Nanobody variants against a bacterial haloalkane dehalogenase

Target, haloalkane dehalogenase: MDVLRTPYERFTDLPGFPFDPHYVEVGGLRMHYLDEGPAGGDVVLLLHGEPSWSYLYRTMIPVLVDAGLRAVAIDLVGFGRSDKPADRADYTYQAHVDWTWGAVAALGLADITLVCQD

Starting nanobody, numbered sequentially along the chain: EVQLVESGGGLVQAGGFLRLSCELRGSTFSNSLTAWFRQAPGKEREFVAGMYKLTFYREFVKGRFTISRDNAKSTVYLQMSSLKPEDTAIYFCARFDAGSLNLGDDDDGYWGRGTQVTVSS

Predicted structure:
Amino acid sequence: MDVLRTPYERFTDLPGFPFDPHYVEVGGLRMHYLDEGPAGGDVVLLLHGEPSWSYLYRTMIPVLVDAGLRAVAIDLVGFGRSDKPADRADYTYQAHVDWTWGAVAALGLADITLVCQD
Amino acid sequence: EVQLVESGGGLVQAGGFLRLSCELRGSTFSNSLTAWFRQAPGKEREFVAGMYKLTFYREFVKGRFTISRDNAKSTVYLQMSSLKPEDTAIYFCARFDAGSLNLGDDDDGYWGRGTQVTVSS
Repeated sequence: MDVLRTPYERFTDLPGFPFDPHYVEVGGLRMHYLDEGPAGGDVVLLLHGEPSWSYLYRTMIPVLVDAGLRAVAIDLVGFGRSDKPADRADYTYQAHVDWTWGAVAALGLADITLVCQD
Repeated sequence: EVQLVESGGGLVQAGGFLRLSCELRGSTFSNSLTAWFRQAPGKEREFVAGMYKLTFYREFVKGRFTISRDNAKSTVYLQMSSLKPEDTAIYFCARFDAGSLNLGDDDDGYWGRGTQVTVSS
């Protein structure tokens, strides 16, 4: 599988996006996520839709953190700071399910409130 | 009925390697997530690596550990290399049903008793 990785400097100086990057490896791919707020806070999982990425949630995250919640936002494979398989045939619905579930599983999150963009 | 038995821990110098084994008794790896967690003294238990359809690794692993399995032996392995003193912990094997979102909770899944890994400087 040929995989592209956007150089980090393409993400510097983004307005309103001061969040530290975090990564998890799923199926040999690096997936980016944000993890803001108190470590013991109730978890809100933020999933973006196409064609966006975790930047979509930049104004919601501080609101959640100010409320004492832990905000976790994942970049789907192919978006944002996550690795990008070069072949469009690799991007099936089932592949996205397996990648994203793997990321959530690896983070060990419990009692998740899910927020999705549709 | 489901039992997980870890082995392969021990004392090793920094830069060394170990292979941990987790034997699964009373079930199969089909439709389940098998994972390695670790817990250092005074710290919370943390996810290290897992395997279901895909392999998953926390960032601190940085390519140093590899999870694999041998279905004929009902055994999952954690091959550890380039070990650092901060890897010192009790390593636990755990099994969770497919679709579980409460990983790391003692009330979810099946857990082994753990195997001690000590990395000296």

All structures and binding effects described here were predicted by computer, not measured in a laboratory.

With the binder's leucine 54 mutated to valine, the predicted grip on the target loosened sharply. In the parent, this CDR2 leucine lay against the target's Gly27, Asp98 and Trp99, but the variant had no reliable pose. Valine, shorter and branched nearer the backbone, may have lacked the reach.

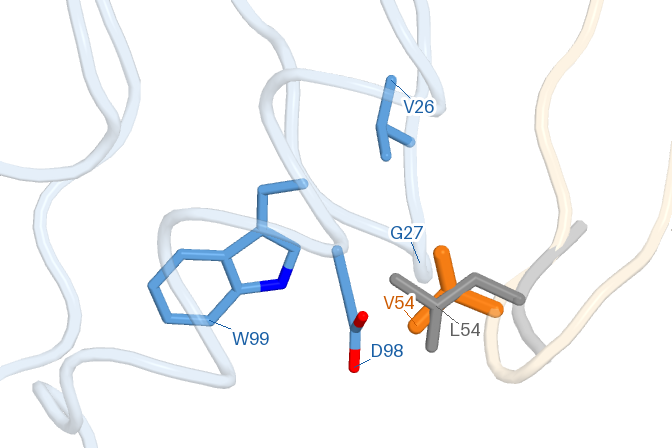
Leucine 54 to valine near target Val26, Gly27, Asp98 and Trp99, with the old side chain gray, the new one orange and target residues blue. Each close-up shows one of several predicted models, with close polar atoms joined by dashes; a bond that most other predictions lack is treated as absent in the text.

The modelled effect of tyrosine 57 to histidine was a large reduction in binding. This CDR2 tyrosine had made a backbone-to-backbone hydrogen bond with target Glu25 while also resting against that residue. The variant could not be placed confidently, perhaps because histidine covered Glu25 less well.

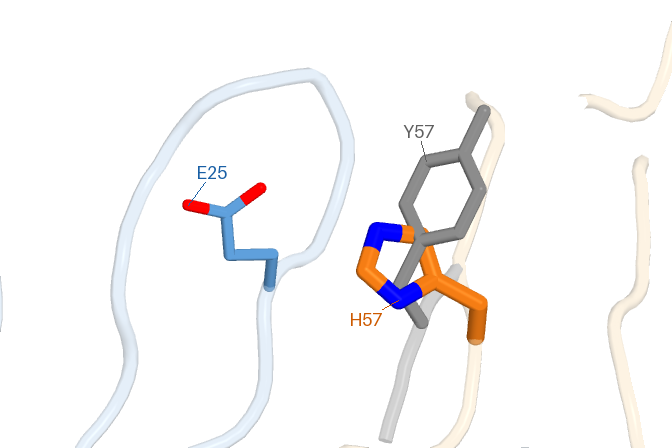
Tyrosine 57 to histidine beside target Glu25.

Together, tyrosine 52 to phenylalanine, lysine 53 to glutamate, arginine 58 to tyrosine and leucine 101 to valine greatly lowered computed binding. No dependable pose remained. In the parent, Tyr52 met target Trp101 and Lys53 formed a salt bridge with target Asp98, while the other two only grazed the surface. Repulsion from Asp98 was plausible, but no mutation was isolated.

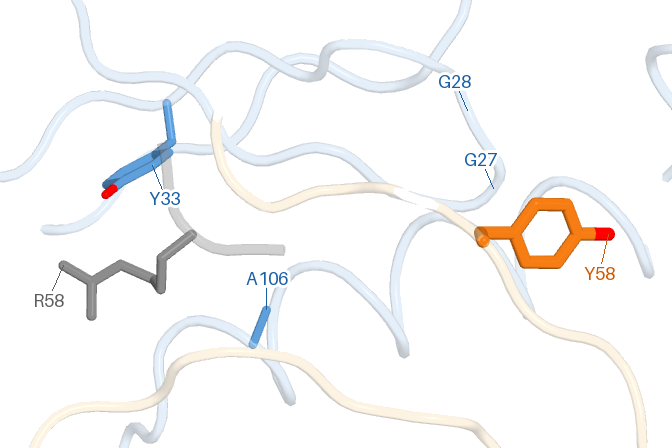
Arginine 58 to tyrosine, overlaid on the parent's pose, with target Gly27, Gly28, Tyr33 and Ala106.

Leucine 101 to phenylalanine, in CDR3, gave a binder likely on par with the parent. The leucine had brushed target Trp101, Val104, Leu109 and Ala110. The new ring settled against Trp101, and binder Leu54 picked up target Val26, but the extra packing did not earn the mutation a place.

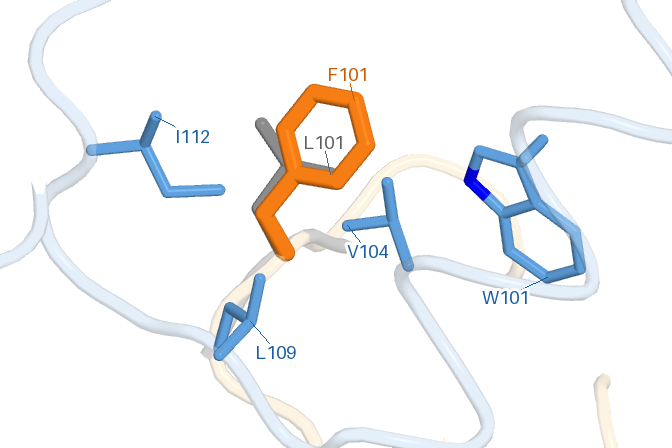
Leucine 101 to phenylalanine with target Trp101, Val104, Leu109 and Ile112.

The leucine 103 to histidine change seemed to hurt predicted binding badly. This CDR3 leucine had covered Ala105 on a target helix, and the variant found no convincing pose. A polar ring was probably a poor partner for alanine's methyl group.

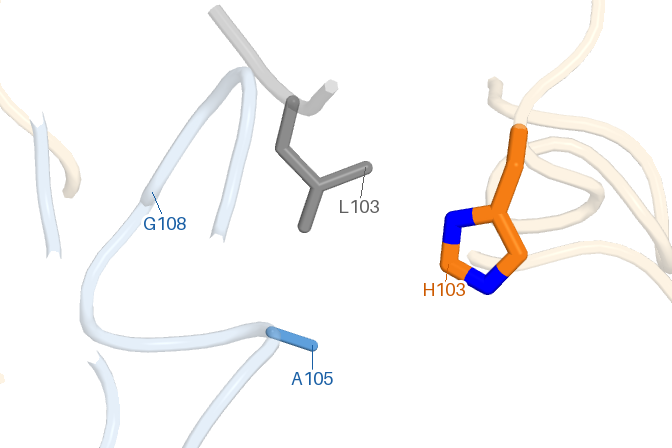
Leucine 103 to histidine, overlaid on the parent's pose, with target Ala105 and Gly108.

Incorporating leucine 103 to alanine was expected to reduce affinity steeply. The pose was again uncertain. Alanine kept the nonpolar character but little of the bulk, suggesting that covering target Ala105 took both.

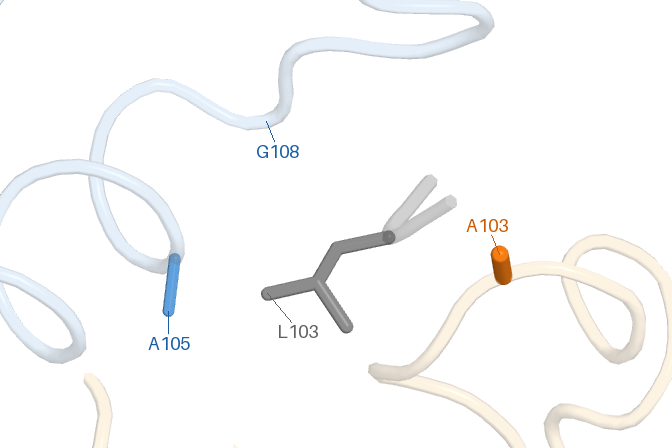
Leucine 103 to alanine, overlaid on the parent's pose, with target Ala105 and Gly108.

The modelled grip of the tyrosine 52 to glutamate variant tightened, and it became the parent. Glutamate lay against target Trp101 as tyrosine had, and binder Ser100 gained a hydrogen bond involving the backbone with that same tryptophan. A small adjustment of CDR3 may therefore have supplied the benefit.

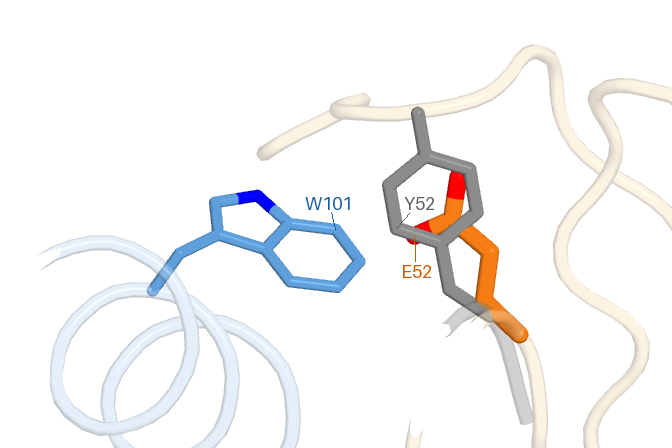
Tyrosine 52 to glutamate beside target Trp101.

The combined effect of leucine 33 to tryptophan, glutamate 52 to leucine, tyrosine 57 to asparagine and glutamate 59 to leucine was a large drop in predicted binding. The first two positions had contacted target Trp101, and the others target Glu25 and Tyr23. With helix and strand contacts altered at once and no trustworthy pose, the cause stayed unresolved.

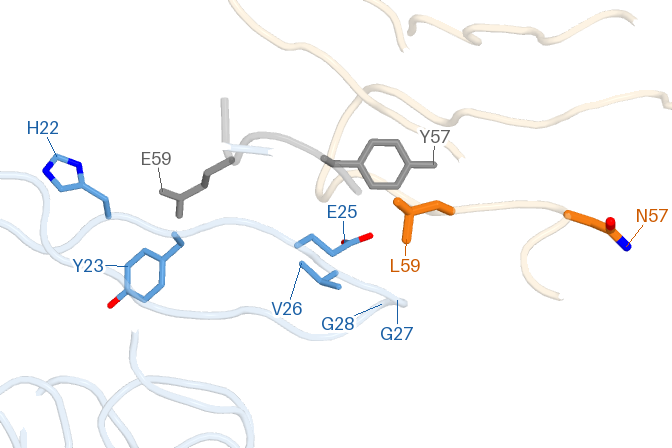
Glutamate 59 to leucine and tyrosine 57 to asparagine, overlaid on the parent's pose, with target His22, Tyr23 and Glu25 to Gly28.

Leucine 33 to valine, in CDR1, raised computed binding and was carried forward. Valine kept the contact with target Trp101, and binder Leu54 reached target Val26. That contact had appeared before without benefit, so an easier fit of the smaller side chain beside the tryptophan was another possible explanation.

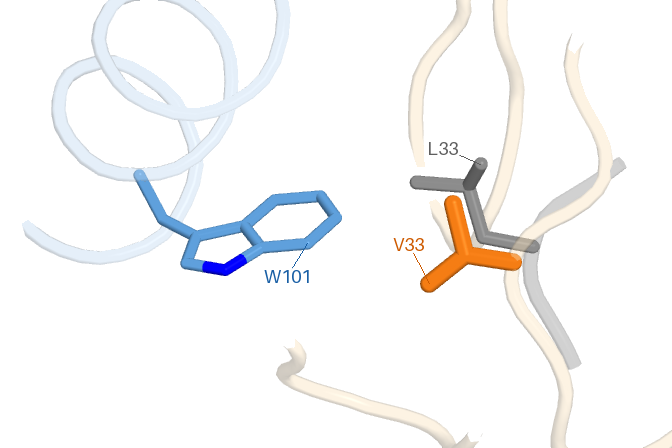
Leucine 33 to valine beside target Trp101.

Asparagine 102 to glycine made what was likely a far poorer binder than the parent. The CDR3 asparagine had rested on target Ala110, whereas glycine only skimmed target Ile112. Removing the side chain may have left this version of the loop too mobile.

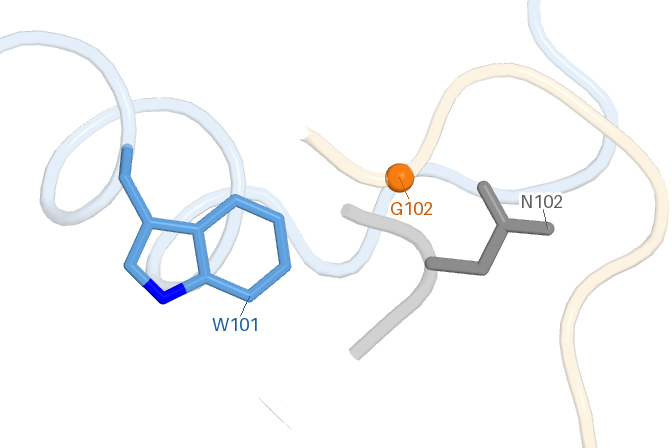
Asparagine 102 to glycine, with the parent overlaid on the new pose, near target Trp101.

The leucine 101 to isoleucine change seemed to do nothing for predicted binding and was set aside. Isoleucine kept the leucine's contact with target Trp101 and added Val104. As with phenylalanine, the site appeared to tolerate another large hydrophobic shape without rewarding it.

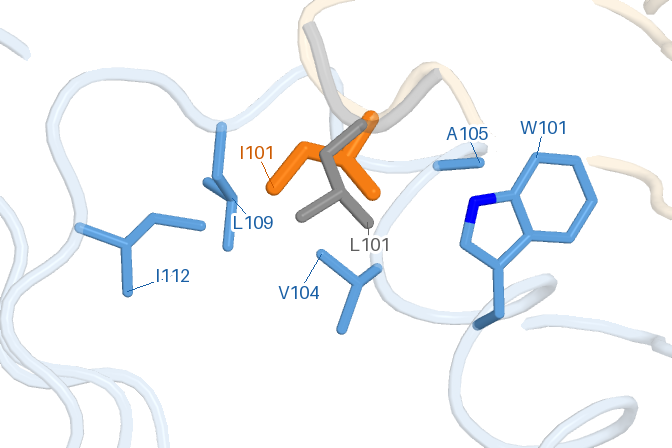
Leucine 101 to isoleucine with target Trp101, Val104, Ala105, Leu109 and Ile112.

Incorporating tyrosine 57 to arginine was predicted to reduce affinity greatly. Although a positive charge might have suited target Glu25, no credible pose emerged. Along with the histidine result, this suggested that tyrosine's broad ring helped hold the backbone pairing in place.

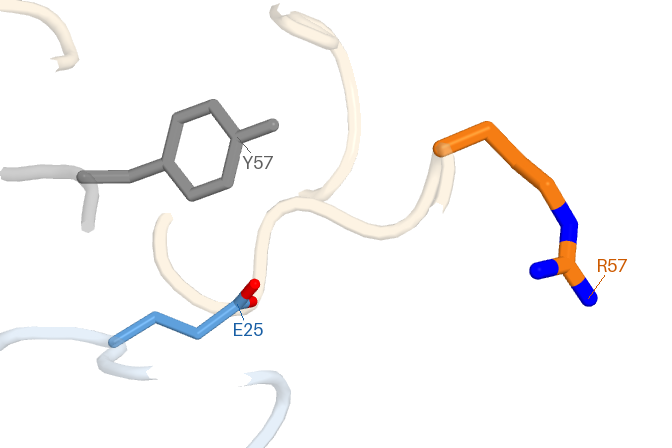
Tyrosine 57 to arginine, overlaid on the parent's pose, beside target Glu25.

The computed grip of the glutamate 52 to leucine variant loosened severely. Glutamate had lain against target Trp101, and leucine left the binder without a settled pose. Tyrosine and glutamate both end in polar groups, so a purely hydrophobic, branched side chain may have suited this spot poorly.

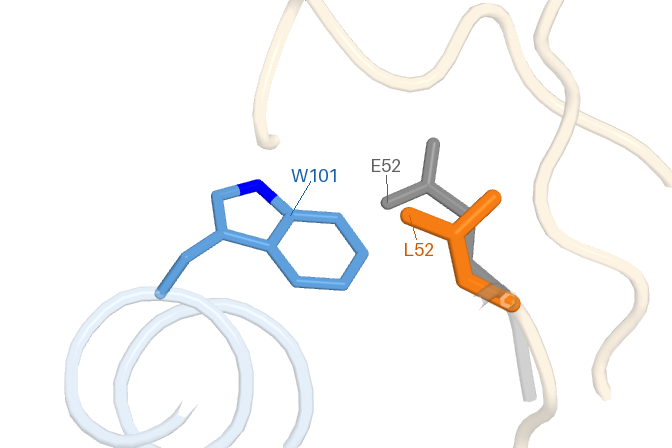
Glutamate 52 to leucine, overlaid on the parent's pose, beside target Trp101.

The joint effect of glutamate 52 to tyrosine, serine 100 to threonine, leucine 101 to isoleucine and glycine 104 to arginine was an improvement in predicted binding, and this variant became the parent. The restored Tyr52 met target Trp101, which Thr100 only brushed. Ile101 spread across target Trp101, Val104 and Ala105, and Arg104 reached target Ala110 where glycine had made no lasting contact. Broader CDR3 packing may have outweighed the loss of binder Lys53's salt bridge to target Asp98, though no single mutation could be credited.

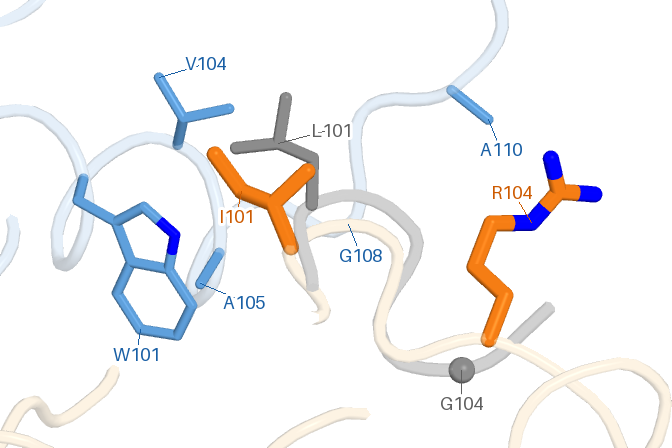
Leucine 101 to isoleucine and glycine 104 to arginine with target Trp101, Val104, Ala105, Gly108 and Ala110.

Valine 33 to isoleucine, tyrosine 52 to phenylalanine, phenylalanine 56 to leucine and threonine 100 to aspartate together lowered modelled binding drastically. All four positions had bordered target Trp101, and Phe56 had also spanned target Val26, Gly102, Ala105 and Ala106. Losing that ring was one possible reason no firm pose remained.

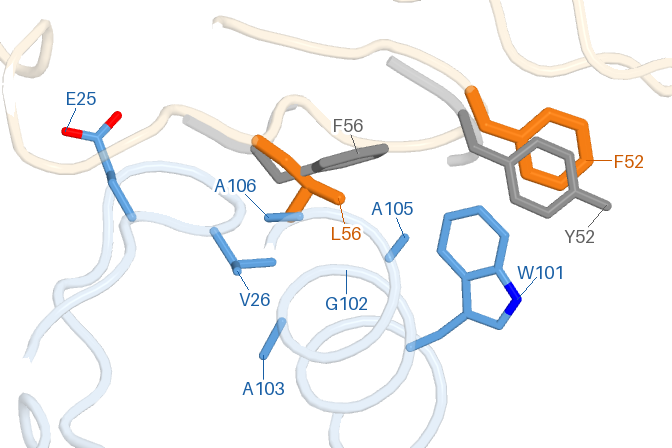
Phenylalanine 56 to leucine and tyrosine 52 to phenylalanine, overlaid on the parent's pose, with target residues including Val26, Trp101, Gly102, Ala105 and Ala106.

Arginine 58 to methionine, in CDR2, was likely to bind about as well as the parent and was not kept. Methionine leaned on target Ala106, which arginine had scarcely reached. Binder Phe47 and Phe56 already covered that alanine, perhaps leaving little to gain.

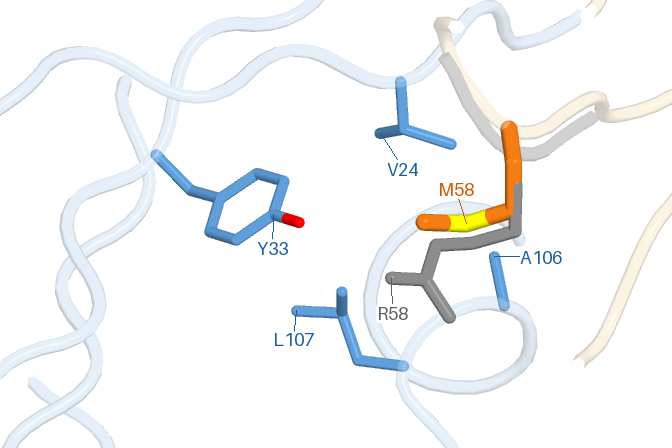
Arginine 58 to methionine with target Val24, Tyr33, Ala106 and Leu107.

Changing threonine 55 to aspartate, phenylalanine 56 to leucine, isoleucine 101 to phenylalanine and arginine 104 to serine seemed to hurt predicted binding heavily. Thr55 had paired its backbone with target Gly27, and the other three had covered the target's helix and the loop beyond. No reliable pose survived. The recurring loss of Phe56 was suggestive, but was never tested alone.

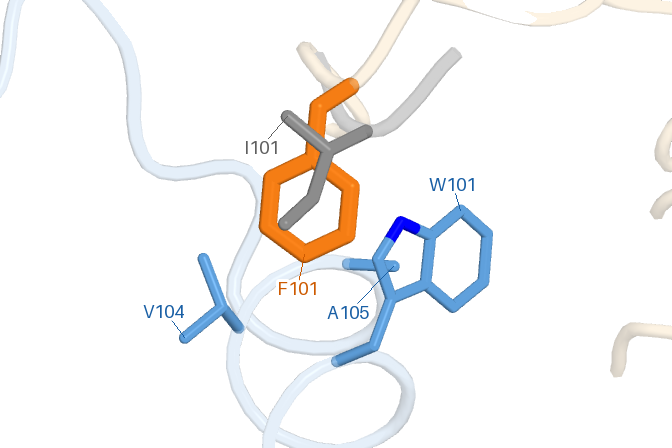
Isoleucine 101 to phenylalanine, overlaid on the parent's pose, with target Trp101, Val104 and Ala105.

Incorporating asparagine 102 to glycine in this parent was not expected to alter affinity, and it was not retained. In place of asparagine's contact with target Ala110, Gly102 and binder Leu103 formed backbone hydrogen bonds with target Leu109 and Ala105, respectively. Meanwhile, binder Ile101 lost target Trp101 and Val104, and binder Lys53 lost target Asp98. These changes apparently balanced, so the earlier penalty seemed to depend on the surrounding sequence.

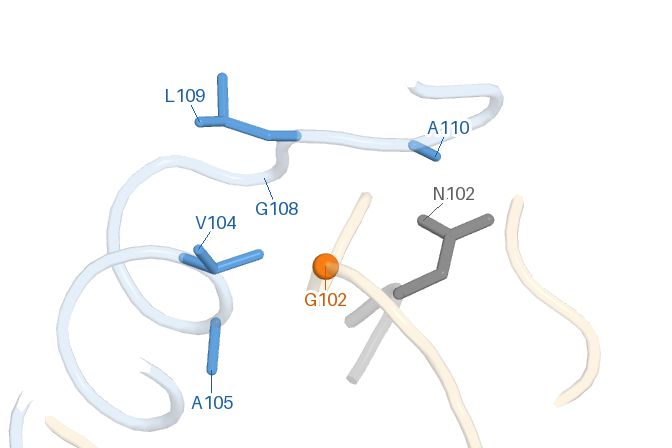
Asparagine 102 to glycine with target Val104, Ala105, Gly108, Leu109 and Ala110.

The best design overall carried leucine 33 to valine, serine 100 to threonine, leucine 101 to isoleucine and glycine 104 to arginine. It was predicted to bind far better than the starting nanobody, with moderate confidence in the interface.

Final sequence: EVQLVESGGGLVQAGGFLRLSCELRGSTFSNSVTAWFRQAPGKEREFVAGMYKLTFYREFVKGRFTISRDNAKSTVYLQMSSLKPEDTAIYFCARFDAGTINLRDDDDGYWGRGTQVTVSS

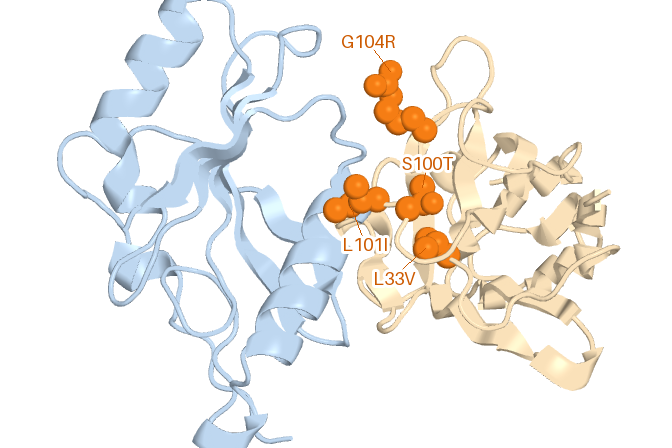
The final complex, with the target pale blue, the binder pale orange and side chains that differ from the start as orange spheres.

The predictions favored a binder that paired its backbone with the target's Glu25 and Gly27 while covering the helix around Trp101 and Ala105. On the binder, that meant keeping Leu54 and Tyr57 in CDR2, along with Thr55 and the broadly contacting Phe56, though the last two rested on weaker evidence. Beside the target's tryptophan, they favored a compact valine at binder position 33, tyrosine or glutamate at 52, and a large hydrophobic residue at 101. Binder position 103 wanted leucine's nonpolar bulk, while Arg104 helped, if at all, as part of a combination.

The substitutions to avoid were valine at binder position 54, histidine or arginine at 57, leucine at 52, and histidine or alanine at 103. Glycine at 102 was neutral at best. The salt bridge to target Asp98 appeared dispensable, and added packing alone was no guarantee of better predicted binding.